The target is a PAS domain-containing protein from the Patescibacteria group.

Target sequence: MAEDTHHEHLIKELTQLLEPVLTGSPQAVYLYLDDTHKACNQKFADLIGYTSPEEWVANENPIDDVDEEDQERTVKAYMNASTNLKASEEKINLVKKDGEKISVEVIFVPLSYRNEIFVLHFIERR

Starting nanobody binder, numbered sequentially along its chain: QVQLVESGGGLVQAGGSLRLSCAASGNISSIIRMGWYRQTPGSQRELVATILDLDSNYAGNTNYVDSVKGRFTISGDNAKNTVYLQMSSLKPEDTAVYYCNLGQWDRSSRRLYGYWGQGTQVTVSS

In silico complex, binder last:
Amino acid sequence: MAEDTHHEHLIKELTQLLEPVLTGSPQAVYLYLDDTHKACNQKFADLIGYTSPEEWVANENPIDDVDEEDQERTVKAYMNASTNLKASEEKINLVKKDGEKISVEVIFVPLSYRNEIFVLHFIERR
Amino acid sequence: QVQLVESGGGLVQAGGSLRLSCAASGNISSIIRMGWYRQTPGSQRELVATILDLDSNYAGNTNYVDSVKGRFTISGDNAKNTVYLQMSSLKPEDTAVYYCNLGQWDRSSRRLYGYWGQGTQVTVSS
Repeated sequence: MAEDTHHEHLIKELTQLLEPVLTGSPQAVYLYLDDTHKACNQKFADLIGYTSPEEWVANENPIDDVDEEDQERTVKAYMNASTNLKASEEKINLVKKDGEKISVEVIFVPLSYRNEIFVLHFIERR
Repeated sequence: QVQLVESGGGLVQAGGSLRLSCAASGNISSIIRMGWYRQTPGSQRELVATILDLDSNYAGNTNYVDSVKGRFTISGDNAKNTVYLQMSSLKPEDTAVYYCNLGQWDRSSRRLYGYWGQGTQVTVSS
């Protein structure tokens, strides 16, 4: 309860701070702390077939948006960013809400905010 | 269920050495990362060292907090699901409880699971 409320405040605060990036980026972008505390721009929601960022945020299993064969590599990139504070790039397939696979390039960028590590993801279709 | 068994802690004089080990057992799937963290009373757990994939053949798959670089070495033994922390040139400020952490990807449930050991005390006397 207290940790969840704390993370809820952090994601809201950081999303507000990053509003220029989320609204101004030509790329799909999402910000991730954990499966229930995340945010994205409309471009990302559109990219994977959701109607809105809120609809995507309500999905508590975002790993399902990654093609099964690429899930382990994606988790490794996330762990490298969140644990080692190292940015990286991966070429993976995403699975849209309708099941269509799309090839993307993802840049994983760690971001420290109030003693928590968030990972910002910039996604471009290949 | 995964269990982590830590060993190698103890009392040592400043300038001395210790080798910590952590063996993982139980339902092992795909280990993404193992690492060592440490904690003193009244502080949050801090990262000491990590190793990705337990595959020690990759240069650069390890990471260290700045205060231990050049003094501590993390290594892994993939066949034994074991990670080691060789601690050299120990200083009184290295005194802490050291915890082993394991992150593994379970392909069947498609979830990342984290596990902690019980901790082993390292005490460095001046």

The structures and outcomes described here are predictions from a structural model, and none has been measured.

## Mutant 1

What happens with L52F + D53E + W105G, two swaps in the binder's CDR2 loop and one in CDR3?

Prediction: The mutant is a poorer predicted binder, so the starting design remains the parent sequence, the one on which new swaps are made. Neither can be placed reliably on the target, leaving no contacts to explain the result. Chemically, W105G is the most drastic swap, trading a large aromatic side chain for none.

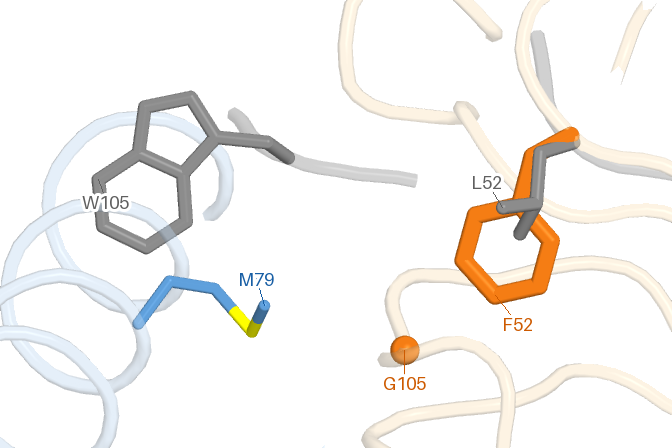
W105G and L52F near target M79, with the old binder laid onto the new pose; old side chains are gray, new ones orange and target residues blue. Here and below, any dashes link polar atoms that lie close in one sampled model; the text goes by what most predictions agree on, which may be fewer bonds.

## Mutant 2

How does the binder fare with D53Y + R107L, which removes a charge from both CDR2 and CDR3?

Prediction: It becomes a poorer predicted binder, and the parent sequence stays. An acid turns aromatic and a base turns aliphatic, but the binding position is uncertain before and after, so the cause is unclear.

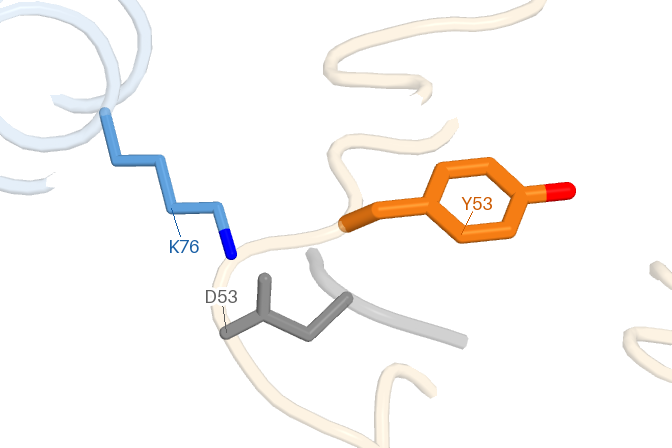
D53Y on the binder, shown with target K76.

## Mutant 3

What comes of S30D + I32D + L112Y, which puts two acids in CDR1 and an aromatic ring in CDR3?

Prediction: As a predicted binder, this mutant is about level with the parent sequence, which is retained. There is still no dependable pose, so the tie says little about what these positions would tolerate in a formed interface.

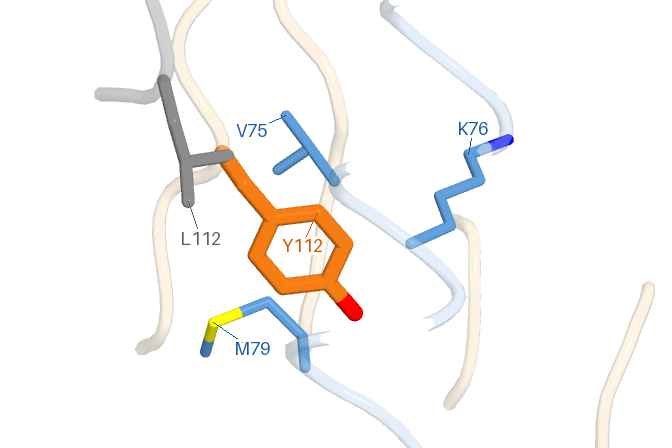
L112Y on the binder, with target V75, K76 and M79.

## Mutant 4

What does W105K + R111T do by moving a positive charge along CDR3?

Prediction: It gives a poorer predicted binder and is dropped. The loop loses a broad hydrophobic surface with the tryptophan, but without a trustworthy pose the decline cannot be traced to any contact.

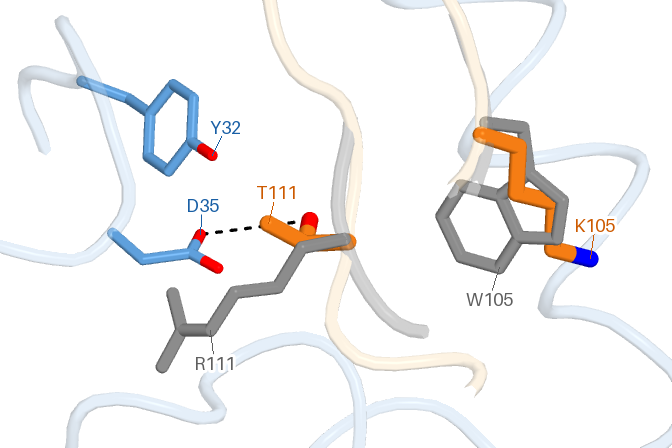
W105K and R111T with target Y32 and D35, the old binder laid onto the new pose.

## Mutant 5

How does W105R + R107M + R110T, all within CDR3, compare with the parent sequence?

Prediction: This is a poorer predicted binder, and no swap is kept. Its placement on the target is again unresolved. Every mutant so far that lacks binder W105 has lost ground, which suggests that the tryptophan is useful, although each carries other swaps too.

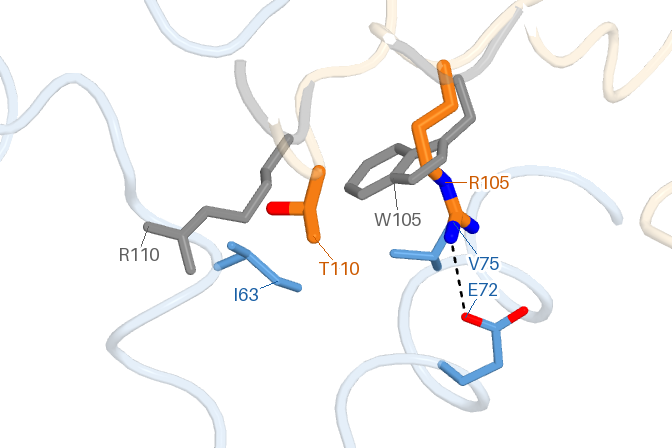
W105R and R110T with target I63, E72 and V75, the old binder laid onto the new pose.

## Mutant 6

What follows from G103H, which adds a side chain near the start of CDR3?

Prediction: The result is a better predicted binder, and it becomes the parent sequence. For the first time the nanobody takes up a well-defined position, with its H103 resting against target M79. The histidine ring offers the methionine a packing surface that glycine lacks, and it may also restrict the loop's flexibility. Because the swap comes alone, the gain belongs to it.

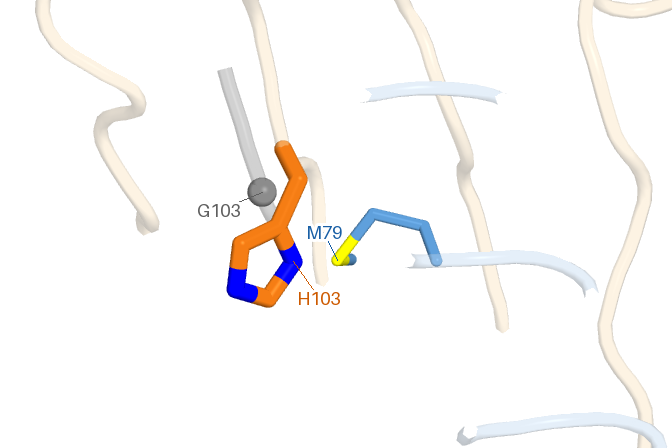
G103H on the binder, beside target M79.

## Mutant 7

With H103 in place, what is the effect of I32P + L112K, in CDR1 and CDR3?

Prediction: The pair makes a far poorer predicted binder and is discarded. In the parent sequence, binder I32 lies against target E72, K76 and M79, while binder L112 covers target V75 and M79. The mutant no longer has a reliable pose. Proline may distort CDR1, and lysine would bring a charge to a hydrophobic patch; either could account for the loss.

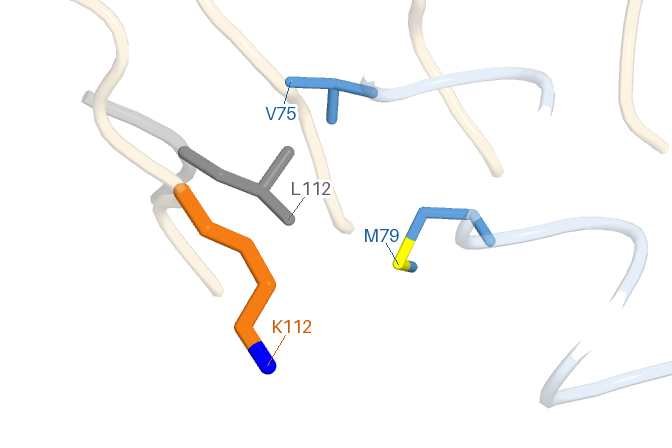
L112K with target V75 and M79, the mutant laid onto the earlier design's pose.

## Mutant 8

What if two neighbouring CDR3 residues turn aromatic, as in R111F + L112F?

Prediction: A much poorer predicted binder results, so the parent sequence stands. Before the swaps, binder R111 only grazes target N61, whereas binder L112 sits on target V75 and M79. Afterwards the binding position is uncertain. A rigid ring may not fit where leucine does, even though both are hydrophobic, but R111F could also contribute.

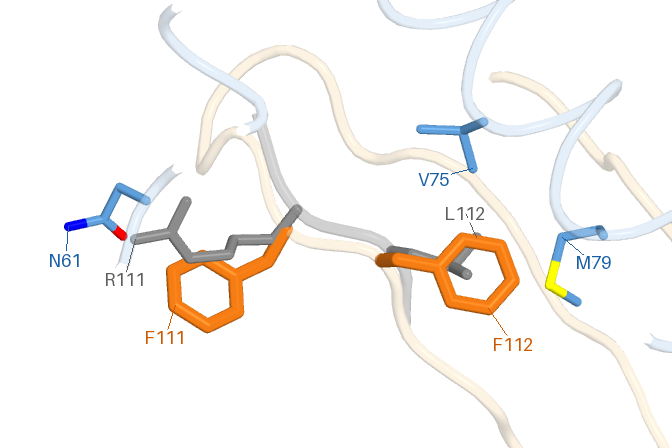
L112F and R111F with target N61, V75 and M79, the mutant laid onto the earlier design's pose.

## Mutant 9

How does R33Q + S56N + R110P, one swap in each CDR, turn out?

Prediction: This mutant is a far better predicted binder, and all three swaps enter the parent sequence. Binder R33 lies against target M79 and T83 and hydrogen-bonds to T83; the shorter, neutral Q33 bonds to target N84 instead. Binder R110 forms a salt bridge with target E68, which P110 gives up for light contact with target I63 and Q71. Binder position 56 has no lasting contact either way.

Elsewhere, binder framework residues L47 and N63 gain packing against target T83 and K86, respectively. Glutamine may let the framework settle closer, and proline may stiffen CDR3, but no single swap can be credited.

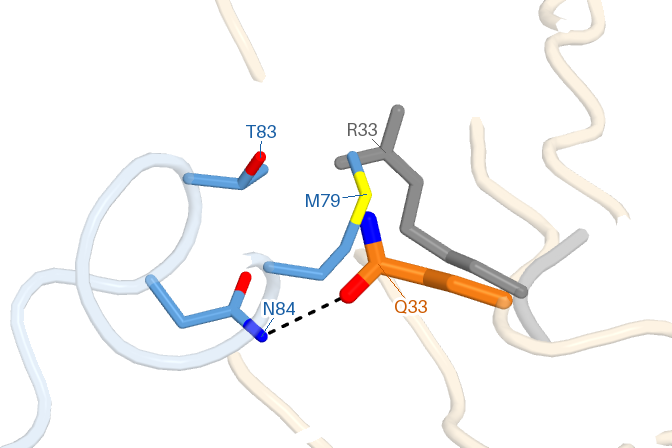
R33Q on the binder, with target M79, T83 and N84.

## Mutant 10

What does D53Y + W105M do, adding a ring to CDR2 and taking one from CDR3?

Prediction: It yields a far poorer predicted binder, and neither swap is carried forward. Binder D53 forms a salt bridge with target K76, while Y53 makes a backbone hydrogen bond to it. Binder W105 spans target I63, Q71, E72 and V75, and the slimmer M105 keeps all but I63. Binder I32 gains contact with target V75, which apparently cannot offset the lost charge pair and reduced coverage.

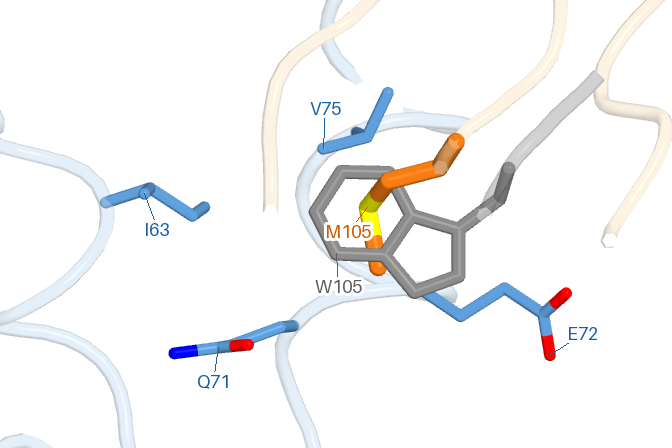
W105M on the binder, with target I63, Q71, E72 and V75.

## Mutant 11

What happens when L52W alone enlarges a CDR2 side chain?

Prediction: The mutant is a poorer predicted binder, so leucine stays. Binder L52 just brushes target N80 and N84, and W52 packs against both as well as target K76. The added contact does not explain the decline. One possibility is that the bulky ring shields polar groups from water without giving them new partners.

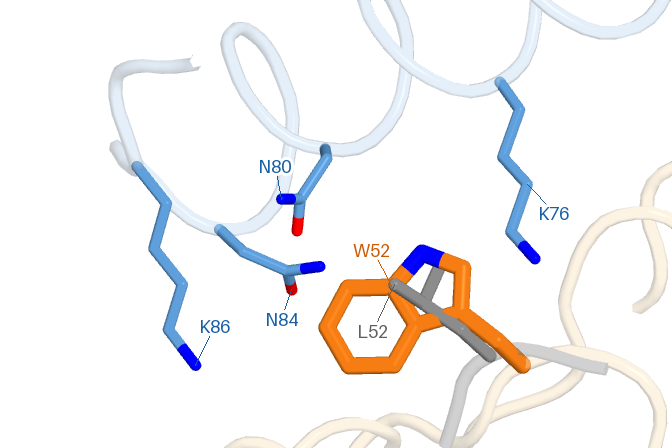
L52W on the binder, with target K76, N80, N84 and K86.

## Mutant 12

Where does L52S + H103M, in CDR2 and CDR3, leave the design?

Prediction: It is a poorer predicted binder than the parent sequence and is set aside. Binder S52 loses leucine's light contact with target N80 and N84, while binder M103 meets target M79 just as histidine does. Serine may be too small, or flexible methionine may support the loop less well than a ring; the pair does not separate these ideas.

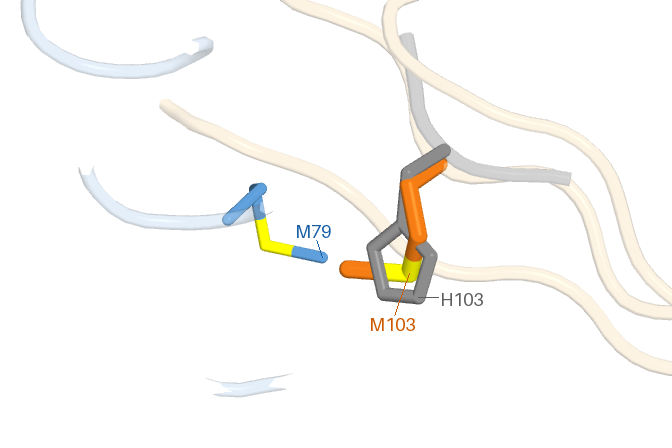
H103M on the binder, beside target M79.

## Mutant 13

What is the outcome of D53L + R107Y, which replaces charged residues in CDR2 and CDR3?

Prediction: This is a much poorer predicted binder, and the parent sequence is unchanged. Binder L53 hardly reaches target K76 and cannot form aspartate's salt bridge. Binder R107 only skims target E68, whereas Y107 packs against target E72 and hydrogen-bonds to it.

Losses also appear elsewhere: binder I32 leaves target E72, binder L47 leaves target T83, and binder N63 loses its hydrogen bond to target N84. As in mutant 10, a large decline accompanies the loss of binder D53, suggesting that its charge helps hold the interface in place.

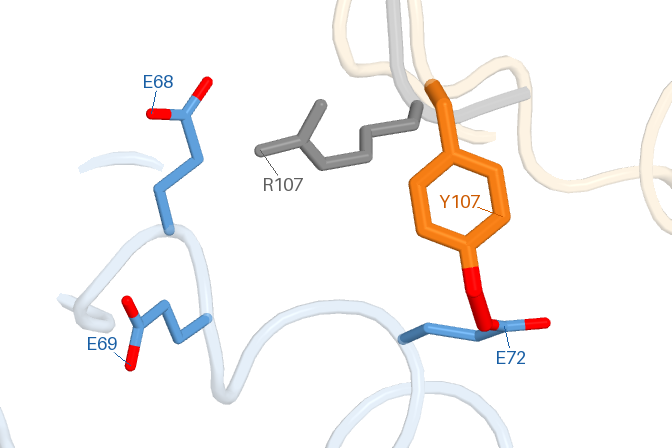
R107Y on the binder, with target E68, E69 and E72.

## Mutant 14

How does the binder respond to S29L + R111K, a larger side chain in CDR1 and a different base in CDR3?

Prediction: It becomes a better predicted binder, and both swaps join the parent sequence. Neither position is in steady contact with the target before or after, so their contacts do not explain the gain. An indirect effect on loop shape is possible.

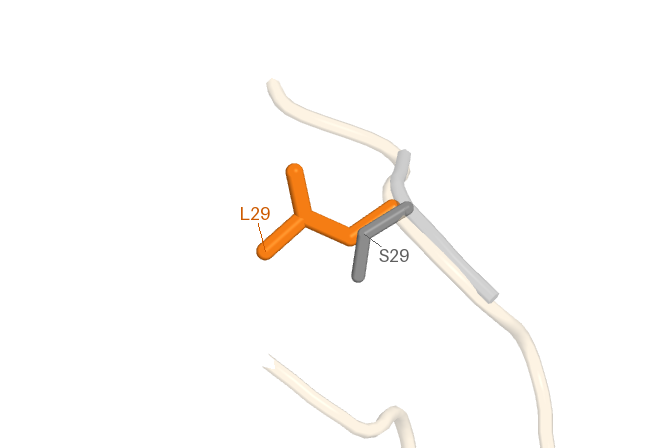
S29L on the binder, with no target residue close enough to be drawn.

## Mutant 15

What results from S30I + I32V, both in CDR1?

Prediction: The swaps give a poorer predicted binder and are not kept. Binder S30 hydrogen-bonds to target E72, while I30 can only rest against it. The shorter binder V32 retains target K76 and M79 but loses E72. Binder Q33 gains packing with target T83, and binder R107 loses the salt bridge it makes to target E68 in the parent sequence. The decline may reflect these target acids losing polar partners.

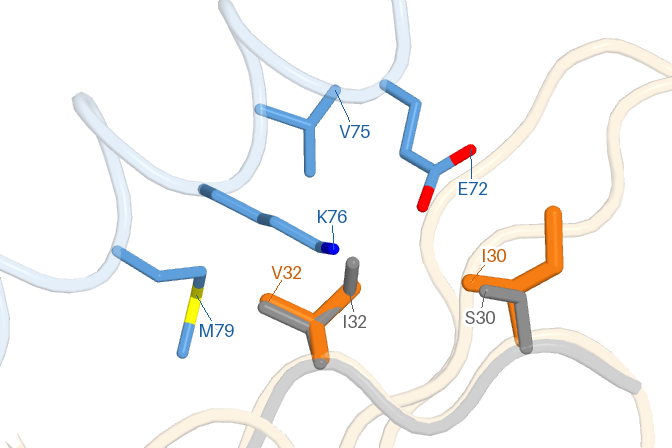
I32V and S30I on the binder, with target E72, V75, K76 and M79.

## Mutant 16

What does W105Y do by exchanging one CDR3 aromatic for another?

Prediction: Tyrosine makes a poorer predicted binder, so tryptophan stays. Binder Y105 still lies against target Q71, E72 and V75 and adds a hydrogen bond to Q71, but it misses target I63. Binder R107 also shifts its salt bridge from target E68 to E72. Methionine at binder position 105 misses I63 too, which suggests that the reach of tryptophan's double ring matters.

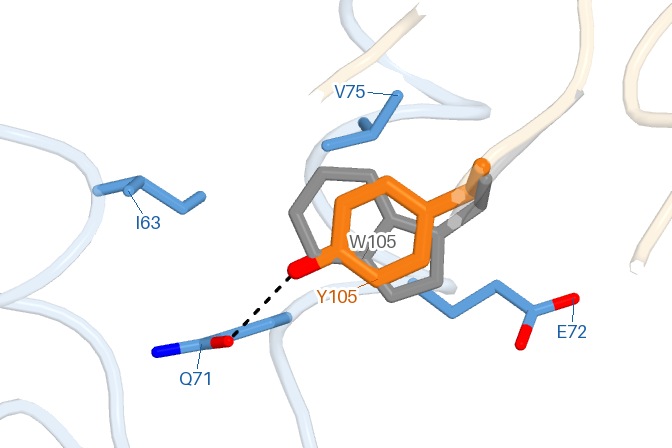
W105Y on the binder, with target I63, Q71, E72 and V75.

## What the predictions favor

The best design overall is mutant 14, a far better predicted binder than the start, with a confidently modelled interface. It carries S29L + R33Q + S56N + G103H + R110P + R111K.

Final sequence: QVQLVESGGGLVQAGGSLRLSCAASGNILSIIQMGWYRQTPGSQRELVATILDLDNNYAGNTNYVDSVKGRFTISGDNAKNTVYLQMSSLKPEDTAVYYCNLHQWDRSSPKLYGYWGQGTQVTVSS

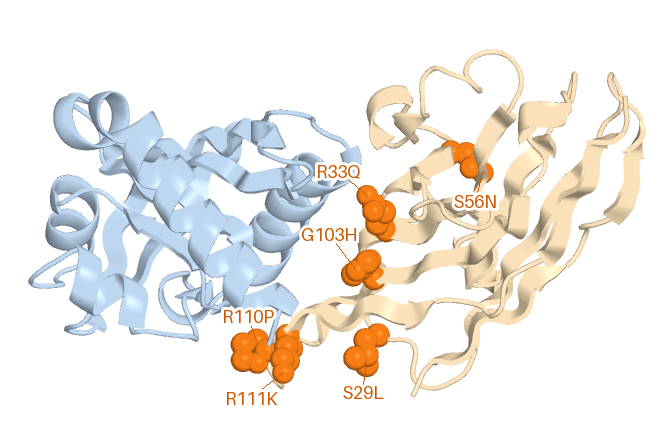
The whole final complex, with the target pale blue, the binder pale orange and the side chains that differ from the start as orange spheres.

On this mostly helical site, the predictions favor close packing around target V75 and M79. Binder I32 and L112 supply branched hydrophobic side chains, H103 sets a ring against M79, and W105 stretches across target I63, Q71, E72 and V75. Single swaps support histidine over glycine at 103 and tryptophan over tyrosine at 105.

Around that core, the predictions favor complementary polar groups: an acid at binder 53 for target K76, a base at binder 107 for target E68, a small hydrogen-bond donor at binder 30 for target E72, and a neutral amide at binder 33 for target N84. These preferences come from combined swaps and are less certain. Binder T50 and N63 also hydrogen-bond to target N84, binder L47 meets target T83, and binder G60 and T62 make backbone hydrogen bonds to target K86, though none of these binder positions is varied.

The predictions argue against shrinking binder W105 or enlarging L52 to tryptophan and, more tentatively, against removing the charge at 53, placing proline at 32, or putting lysine or phenylalanine at 112.